# A nanobody against a bacterial thioredoxin-like fold protein

The target is a thioredoxin-like fold domain-containing protein from bacteria, possibly represented here by a single domain.

Target sequence: MKIKVLGTGCAKCDQLERDVINCLAEMDVAADVEKVKDINKIMDYKVMLTPALVINDKVKVSGKAPKKTEIEKLIKEELS

Starting nanobody, numbered sequentially like the target: QVQLQESGGGLVQAGGSLRLSCAASGRTDGILQMGWFRQAPGKEREFVAAVYWINGSGYNADSVKGRFTISRDNAKNTVSLQMNSLKPEDTAVYYCAAVRLNYRTGELEYYWGQGTQVTVSS

The two are predicted to dock like this:
């Protein structure tokens, strides 16, 4: 499982990354987590709004930092 | 300091077509993308379509794929959304949006229009 947090260093972007790492630890799920800050790379993901959460190359959330319960649901969707 | 002005909303029968326009004014240097979001009553705002400003390449949400086409108009700083095969579930307030790179902070800035109502009757 590959998870990417897209954002240019805003507080919401940092919060999303921390929440993703915490959710993975609580769920005992192994995943590669990367924060993508490069504007050119962010624009390649076909997203307009940051922060954005990408799981296995699918944009799950854009323009908000979802709550941990929503992050858990999104991770579970990609486990099957 | 980007101002966005939508036009083209209205009432249309299911199966019909509608074209939205959005004009950007003010400080438009550094715009990376412009696009459209929509919000139906009781739902969260959702992405509809966007175009990359530098080359005019567009992309859209799966829910409108094949029915909606975003384009950059020949006049700079204007984007249009052609909506075909409209369905009652397309009823929403449609918001124009722009994302701009602020070179001084390295951060992305987001700008929104006031919204235009699109109502699709059966």
């Amino acid at each position: 499982m590959k998870i990417k947090v897209l954002g240019t260093g805003c507080a919401k972007c940092d919060q999303l990354e921390r929440d993703v790492i915490n959710c993975l630890a609580e769920m005992d799920v192994a995943a590669d987590v990367e924060k993508v800050k490069d504007i050119n790379k962010i624009m390649d993901y076909k997203v307009m709004l940051t922060p954005a959460l990408v799981i296995n190359d699918k944009v799950k959330v854009s323009g908000k930092a979802p709550k941990k319960t929503e992050i858990e649901k999104l991770i579970k969707e990609e486990l099957s | 300091q980007v101002q966005l002005q939508e036009s083209g909303g209205g009432l249309v029968q299911a199966g019909g077509s509608l074209r939205l326009s959005c004009a950007a004014s003010g400080r438009t240097d550094g715009i990376l993308q412009m696009g459209w979001f929509r919000q139906a009553p009781g739902k969260e705002r959702e992405f509809v379509a966007a175009v990359y400003w530098i080359n005019g390449s567009g992309y859209n949400a799966d829910s409108v794929k094949g029915r909606f086409t975003i384009s950059r108009d020949n006049a700079k700083n204007t984007v249009s959304l052609q909506m075909n095969s409209l369905k009652p579930e397309d009823t929403a307030v449609y918001y124009c949006a722009a994302v701009r790179l602020n070179y001084r902070t390295g951060e992305l800035e987001y700008y929104w229009g006031q919204g235009t109502q699109v109502t699709v009757s059966s």

All structures and changes in binding described here are computational predictions, and none has been confirmed by measurement.

## Around the target's K46–L49 loop

The first trial makes the substitution G35S in the binder's CDR1, where the glycine only grazes the target's M48. The predicted effect of G35S is that binding gets weaker. The variant cannot be placed on the target with confidence, so its contacts are unknown. One possibility is that the absence of a side chain leaves room for the methionine, and that even a serine intrudes on that space.

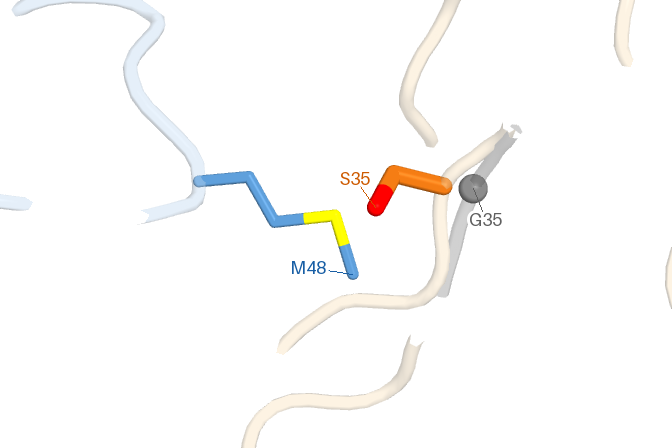
G35S near the target's M48, with the variant laid onto the earlier design's pose, the old residue in gray, the new one in orange and the target in blue. Throughout, dashed lines are the polar contacts of just the one model drawn; the text follows the consensus of the predictions, so the two can differ.

The second trial, A97F, replaces a CDR3 alanine that rests against the same target methionine. For A97F, predicted binding is lower, and no reliable arrangement of the complex emerges. Both residues are nonpolar, which points to size or shape: a rigid aromatic ring may not fit where a methyl group does.

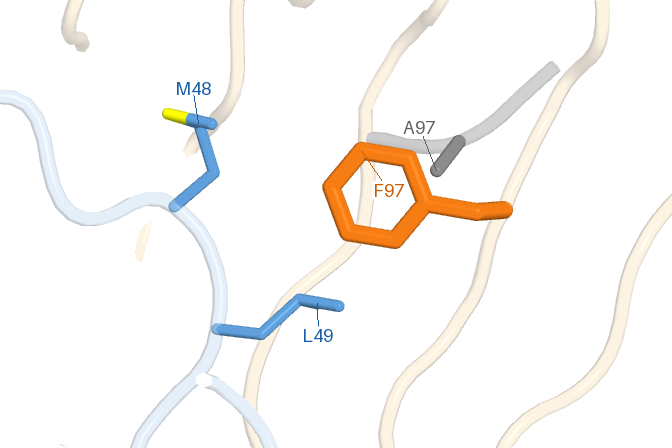
A97F beside the target's M48 and L49.

The third trial combines Y59D/V99S. The binder's Y59, in CDR2, lies against the target's K46 and V47 and hydrogen-bonds to the backbone of V47 and M48, while its V99, in CDR3, contacts M48. Should the binder carry both substitutions, its affinity is expected to fall. The model finds no convincing way to dock it. Each change trades nonpolar surface for a shorter or more polar side chain, but their effects cannot be separated.

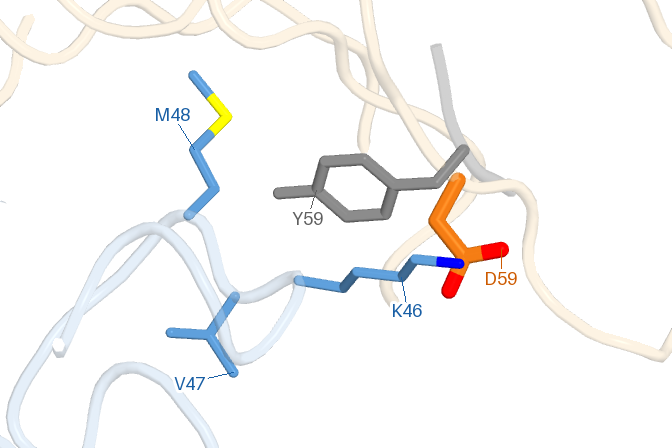
Y59D with the target's K46, V47 and M48, the variant laid onto the earlier design's pose.

In the fourth trial, M34I/G35R alters neighbouring CDR1 residues that each brush the target's M48. Binding drops, according to the model, and the binder's position is again uncertain. A long, charged arginine would be hard to accommodate if position 35 is as cramped as the serine variant suggests, although M34I may also contribute.

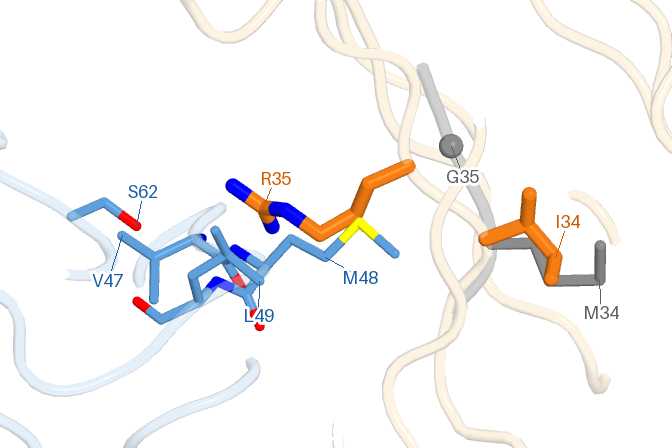
M34I/G35R with the target's V47, M48, L49 and S62, the variant laid onto the earlier design's pose.

The fifth trial, Y59T, changes only the tyrosine that meets the target's K46, V47 and M48. For predicted binding, Y59T is harmful, and it yields no dependable complex. Threonine keeps a hydroxyl group but holds it close to the binder's main chain, probably too far from the target backbone to stand in for tyrosine.

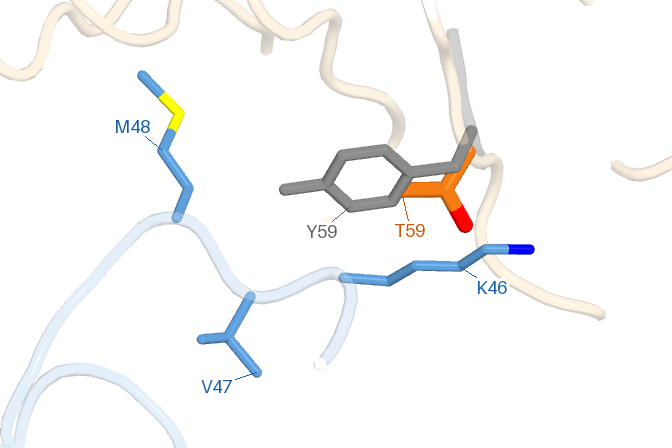
Y59T with the target's K46, V47 and M48, the variant laid onto the earlier design's pose.

The sixth trial returns to the CDR3 alanine touching the target's M48, this time with A97I. Its computed effect on binding is essentially null, and the starting design remains the running best. The isoleucine still contacts M48, and the binder's F47 and A50 now do so as well. In exchange, the binder's F37 loses contact with M48, its Y59 loses the hydrogen bond to V47, and its E44 loses a salt bridge to the target's K64. These shifts may roughly cancel. Position 97 seems able to take a larger aliphatic group, though not a phenyl ring.

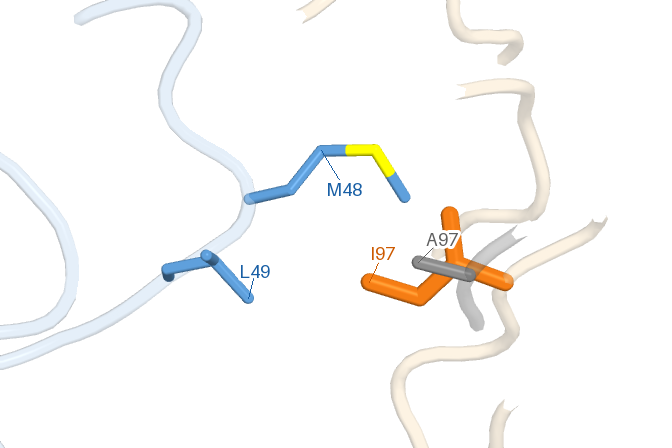
A97I beside the target's M48 and L49.

The seventh trial, Y59V, puts a small hydrocarbon side chain in place of the tyrosine that lies along the target's K46 and V47 and bonds to the loop's backbone. The predicted effect is that binding gets weaker, with no trustworthy placement of the binder. Valine has neither the reach nor the hydrogen-bonding group of tyrosine, and hydrophobicity alone appears insufficient here.

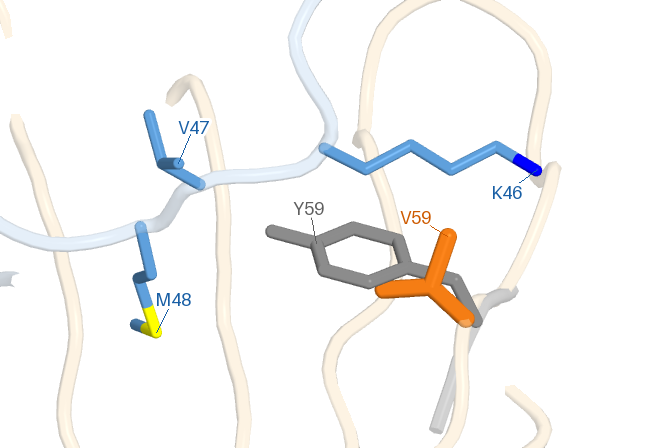
Y59V with the target's K46, V47 and M48, the variant laid onto the earlier design's pose.

## From the target's M43 to T50

The eighth trial, Y52I, concerns another CDR2 tyrosine. This one leans on the target's helical M43 and hydrogen-bonds to the backbone of M43 and K46. For Y52I, predicted binding is higher, and the variant becomes the running best. The isoleucine keeps the contact with M43 and gives up the hydrogen bonds. A compact aliphatic group may simply fit the methionine better, and hydrogen bonds that replace bonds to water often bring little net gain.

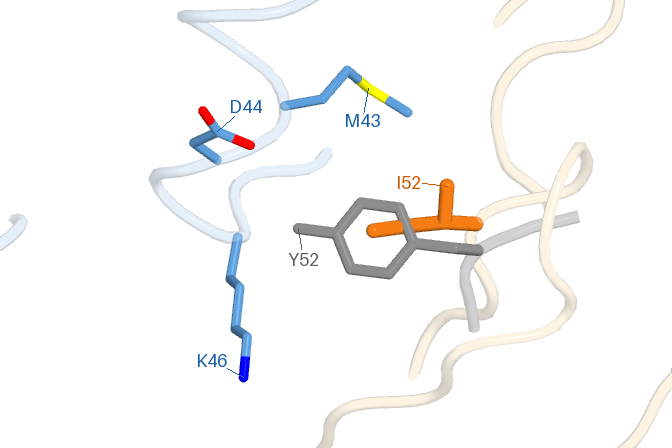
Y52I with the target's M43, D44 and K46.

Building on Y52I, the ninth trial introduces G35L/Y110F. The binder's glycine lightly touches the target's M48, and its Y110, in CDR3, contacts L49 and hydrogen-bonds to both the backbone and the side chain of T50. Should the binder carry this pair, its affinity is expected to fall sharply. No credible complex is obtained. Phenylalanine cannot make the tyrosine's hydroxyl bonds, and leucine adds bulk where even serine is disfavored. Crowding at position 35 would fit the earlier trials, but neither substitution is tested alone.

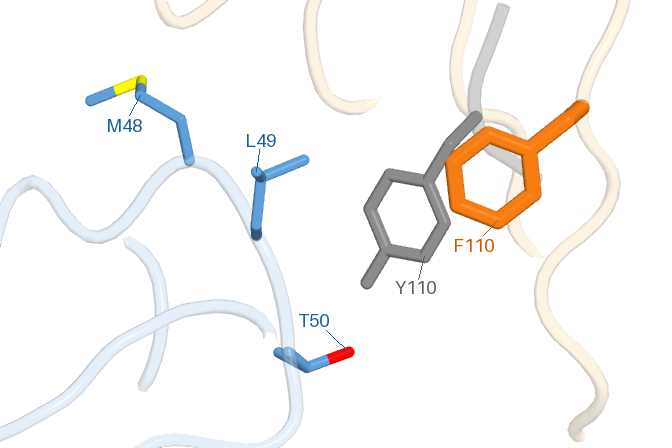
Y110F with the target's M48, L49 and T50.

The tenth trial, Y59F, removes just the hydroxyl from the binder's Y59, which in the running best contacts the target's K46 and V47 and hydrogen-bonds to the backbone of M48. Modelled binding drops, and the docking becomes uncertain. Read alongside the threonine and valine variants, this suggests that the position needs both a long side chain and a polar tip that can reach the target's main chain.

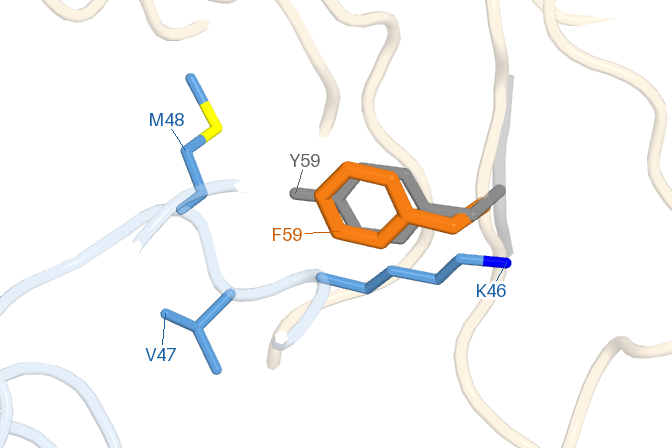
Y59F with the target's K46, V47 and M48.

The eleventh trial is Q33Y in CDR1. The glutamine touches the target's M43 and M48 and forms a hydrogen bond with the backbone of V47. For binding to the target, Q33Y is predicted to be harmful, and the model settles on no clear binding mode. A slender, flexible glutamine can plausibly lie between the methionines while presenting its amide to the backbone, a geometry that a broad ring would struggle to reproduce.

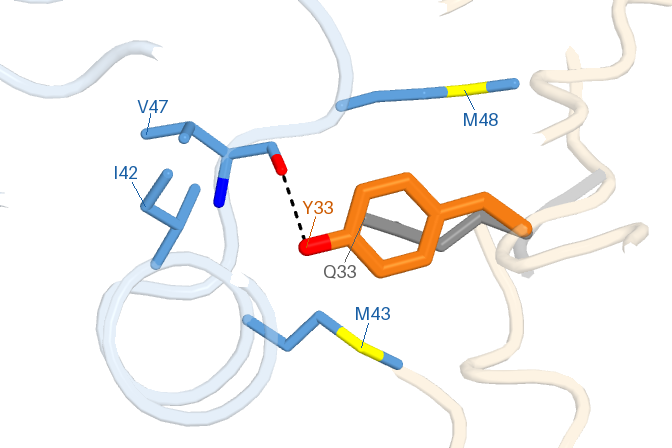
Q33Y with the target's I42, M43, V47 and M48.

## The target's helix at I39, N40 and M43

The twelfth trial, L108N, replaces a CDR3 leucine that sits against the target's T8 and I39. The computed effect on binding is unfavorable, and the variant has no well-defined position on the target. Asparagine is similar to leucine in shape but polar, so the loss probably reflects a need for hydrophobic surface beside I39.

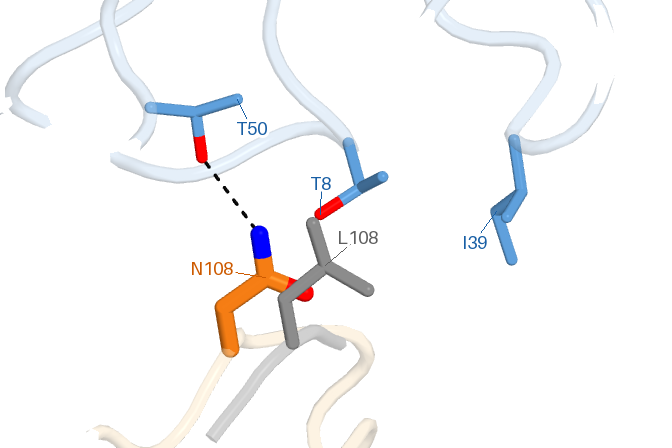
L108N with the target's T8, I39 and T50.

The thirteenth trial, I54R, changes a CDR2 residue that has no persistent contact with the target. The predicted effect is that binding gets stronger, and the running best now carries Y52I/I54R. The arginine just reaches the target's N40, while the binder's L32 loses its firm contact with M43. So faint a new contact does not fully explain the gain, though a long polar side chain may suit this apparently exposed edge better than isoleucine does.

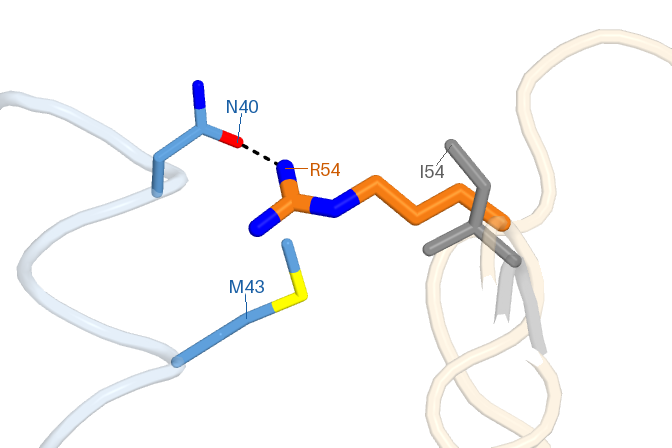
I54R near the target's N40 and M43.

The fourteenth trial pairs L32I/Y59V. By this stage the binder's L32, in CDR1, only skims the target's I39 and M43, and its Y59 contacts K46 and bonds to the backbone of M48. For this pair, predicted binding is much lower, and no reliable complex forms in the model. Y59V is already unfavorable alone in the starting design, which makes it a likely contributor. The part played by L32I is unresolved.

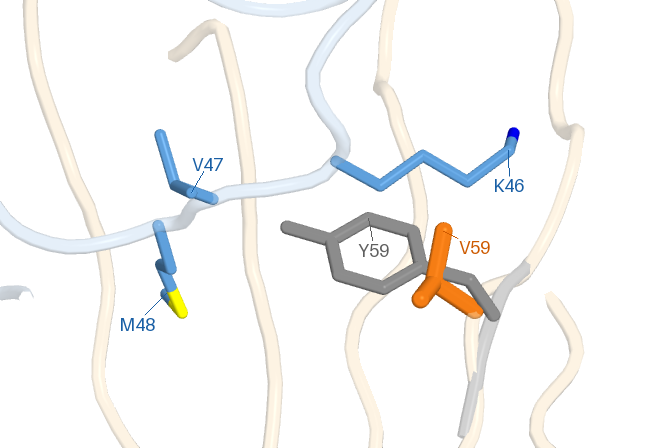
Y59V with the target's K46, V47 and M48, the variant laid onto the earlier design's pose.

The fifteenth trial, L32V, shortens the same leucine with its marginal contacts to the target's I39 and M43. Should the binder carry L32V, its affinity is expected to rise, and the substitution joins the running best. Although smaller, the valine makes fuller contact with both I39 and M43, while the binder's L101 eases away from I39. The shorter side chain may let CDR1 settle closer to the helix.

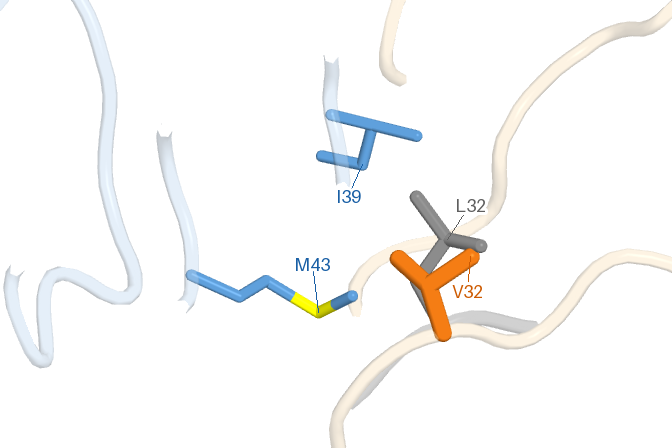
L32V with the target's I39 and M43.

## CDR3, CDR2 and the target's loops

The sixteenth trial makes two CDR3 substitutions, E107L/Y110E. The binder's E107 has only a glancing contact with the target's T8, whereas Y110 lies against L49 and hydrogen-bonds to T50. Binding rises in the model, and both substitutions are carried forward. The new L107 rests against the target's G9 and C10, and E110 retains contact with L49 without the bonds to T50. Leucine plausibly suits the small, uncharged residues of that loop, and the methylene groups of glutamate can still meet L49. Neither change can be credited separately, but the T50 hydrogen bonds appear dispensable in this combination.

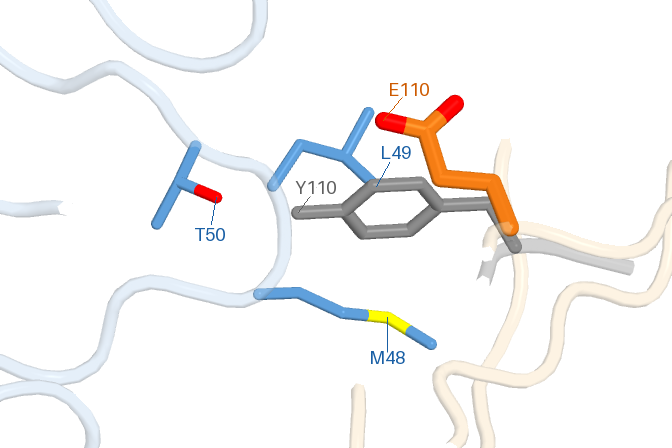
Y110E with the target's M48, L49 and T50.

The seventeenth trial, L101F, enlarges a CDR3 leucine that now only brushes the target's I39. For predicted binding, L101F is inconsequential, and the running best is unchanged. The phenylalanine does restore a proper contact with I39. Since the binder's V32 and L108 already cover that residue, further contact may add little.

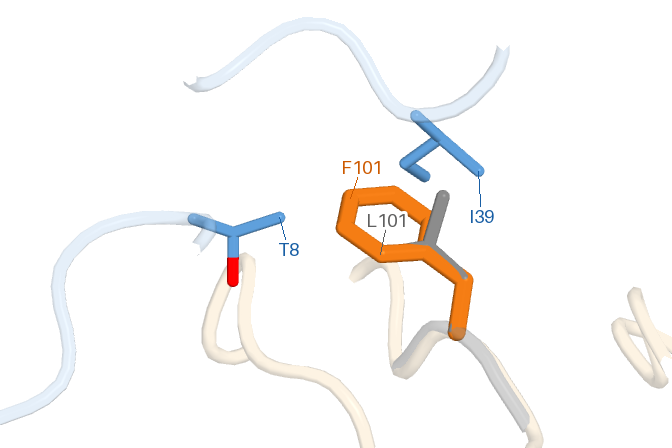
L101F with the target's T8 and I39.

The eighteenth trial is A50S/Y59N, both in CDR2. In the running best, the alanine touches the target's M48, and the tyrosine contacts K46 and bonds to the backbone of M48. The computed effect on binding is unfavorable, and the pair is not retained. The serine still meets M48. The asparagine stays against K46 and hydrogen-bonds to its backbone, but the bond to M48 is gone. That loss agrees with the other variants at position 59, although a hydroxyl next to the methionine could also carry a cost.

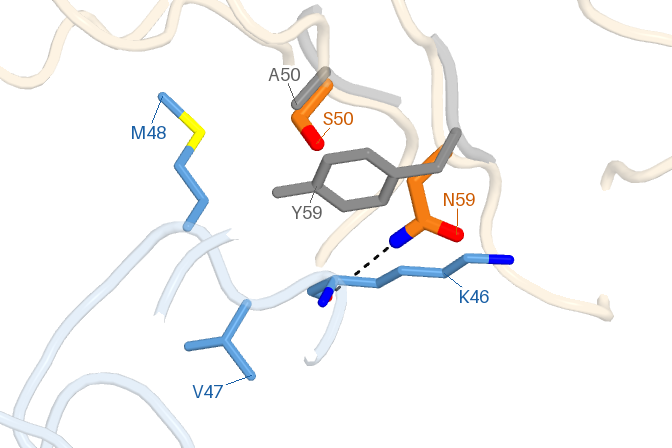
A50S/Y59N with the target's K46, V47 and M48.

## The resulting interface

The best design overall comes from the sixteenth trial and carries L32V/Y52I/I54R/E107L/Y110E. It is predicted to bind far better than the starting nanobody, with moderate confidence in the modelled interface.

Final sequence: QVQLQESGGGLVQAGGSLRLSCAASGRTDGIVQMGWFRQAPGKEREFVAAVIWRNGSGYNADSVKGRFTISRDNAKNTVSLQMNSLKPEDTAVYYCAAVRLNYRTGLLEEYWGQGTQVTVSS

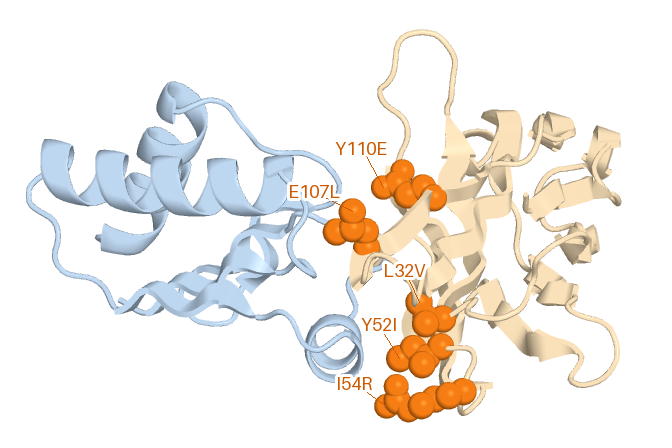
The whole final complex, with the target in pale blue, the binder in pale orange and the side chains that differ from the start as orange spheres.

The predictions favor a binder that surrounds the target's M48 and L49 with mostly nonpolar surface. The binder's F37, F47, A50 and V99 meet M48, while F37, W112 and E110 meet L49. Its Q33 and Y59 add hydrogen bonds to the backbone of the target's V47 and M48, respectively, and no replacement tried at either position is favored. Both appear to need a side chain of the right length with a polar tip.

Along the target's helix, the predictions favor aliphatic side chains on the binder: V32 against I39 and M43, I52 against M43, and L108 between I39 and T8. At the margins, the binder's R54 hydrogen-bonds to the target's N40 in the final model, the backbone of its G106 bonds to T8, and its L107, introduced together with E110, covers G9 and C10.

The changes to avoid, by these predictions, are adding a side chain at the binder's position 35, placing an aromatic ring at 33 or 97, making 108 polar, and shortening Y59 or removing its hydroxyl. Hydrogen bonds from positions 52 and 110 need not be preserved, and extra bulk at 101 brings no clear predicted benefit.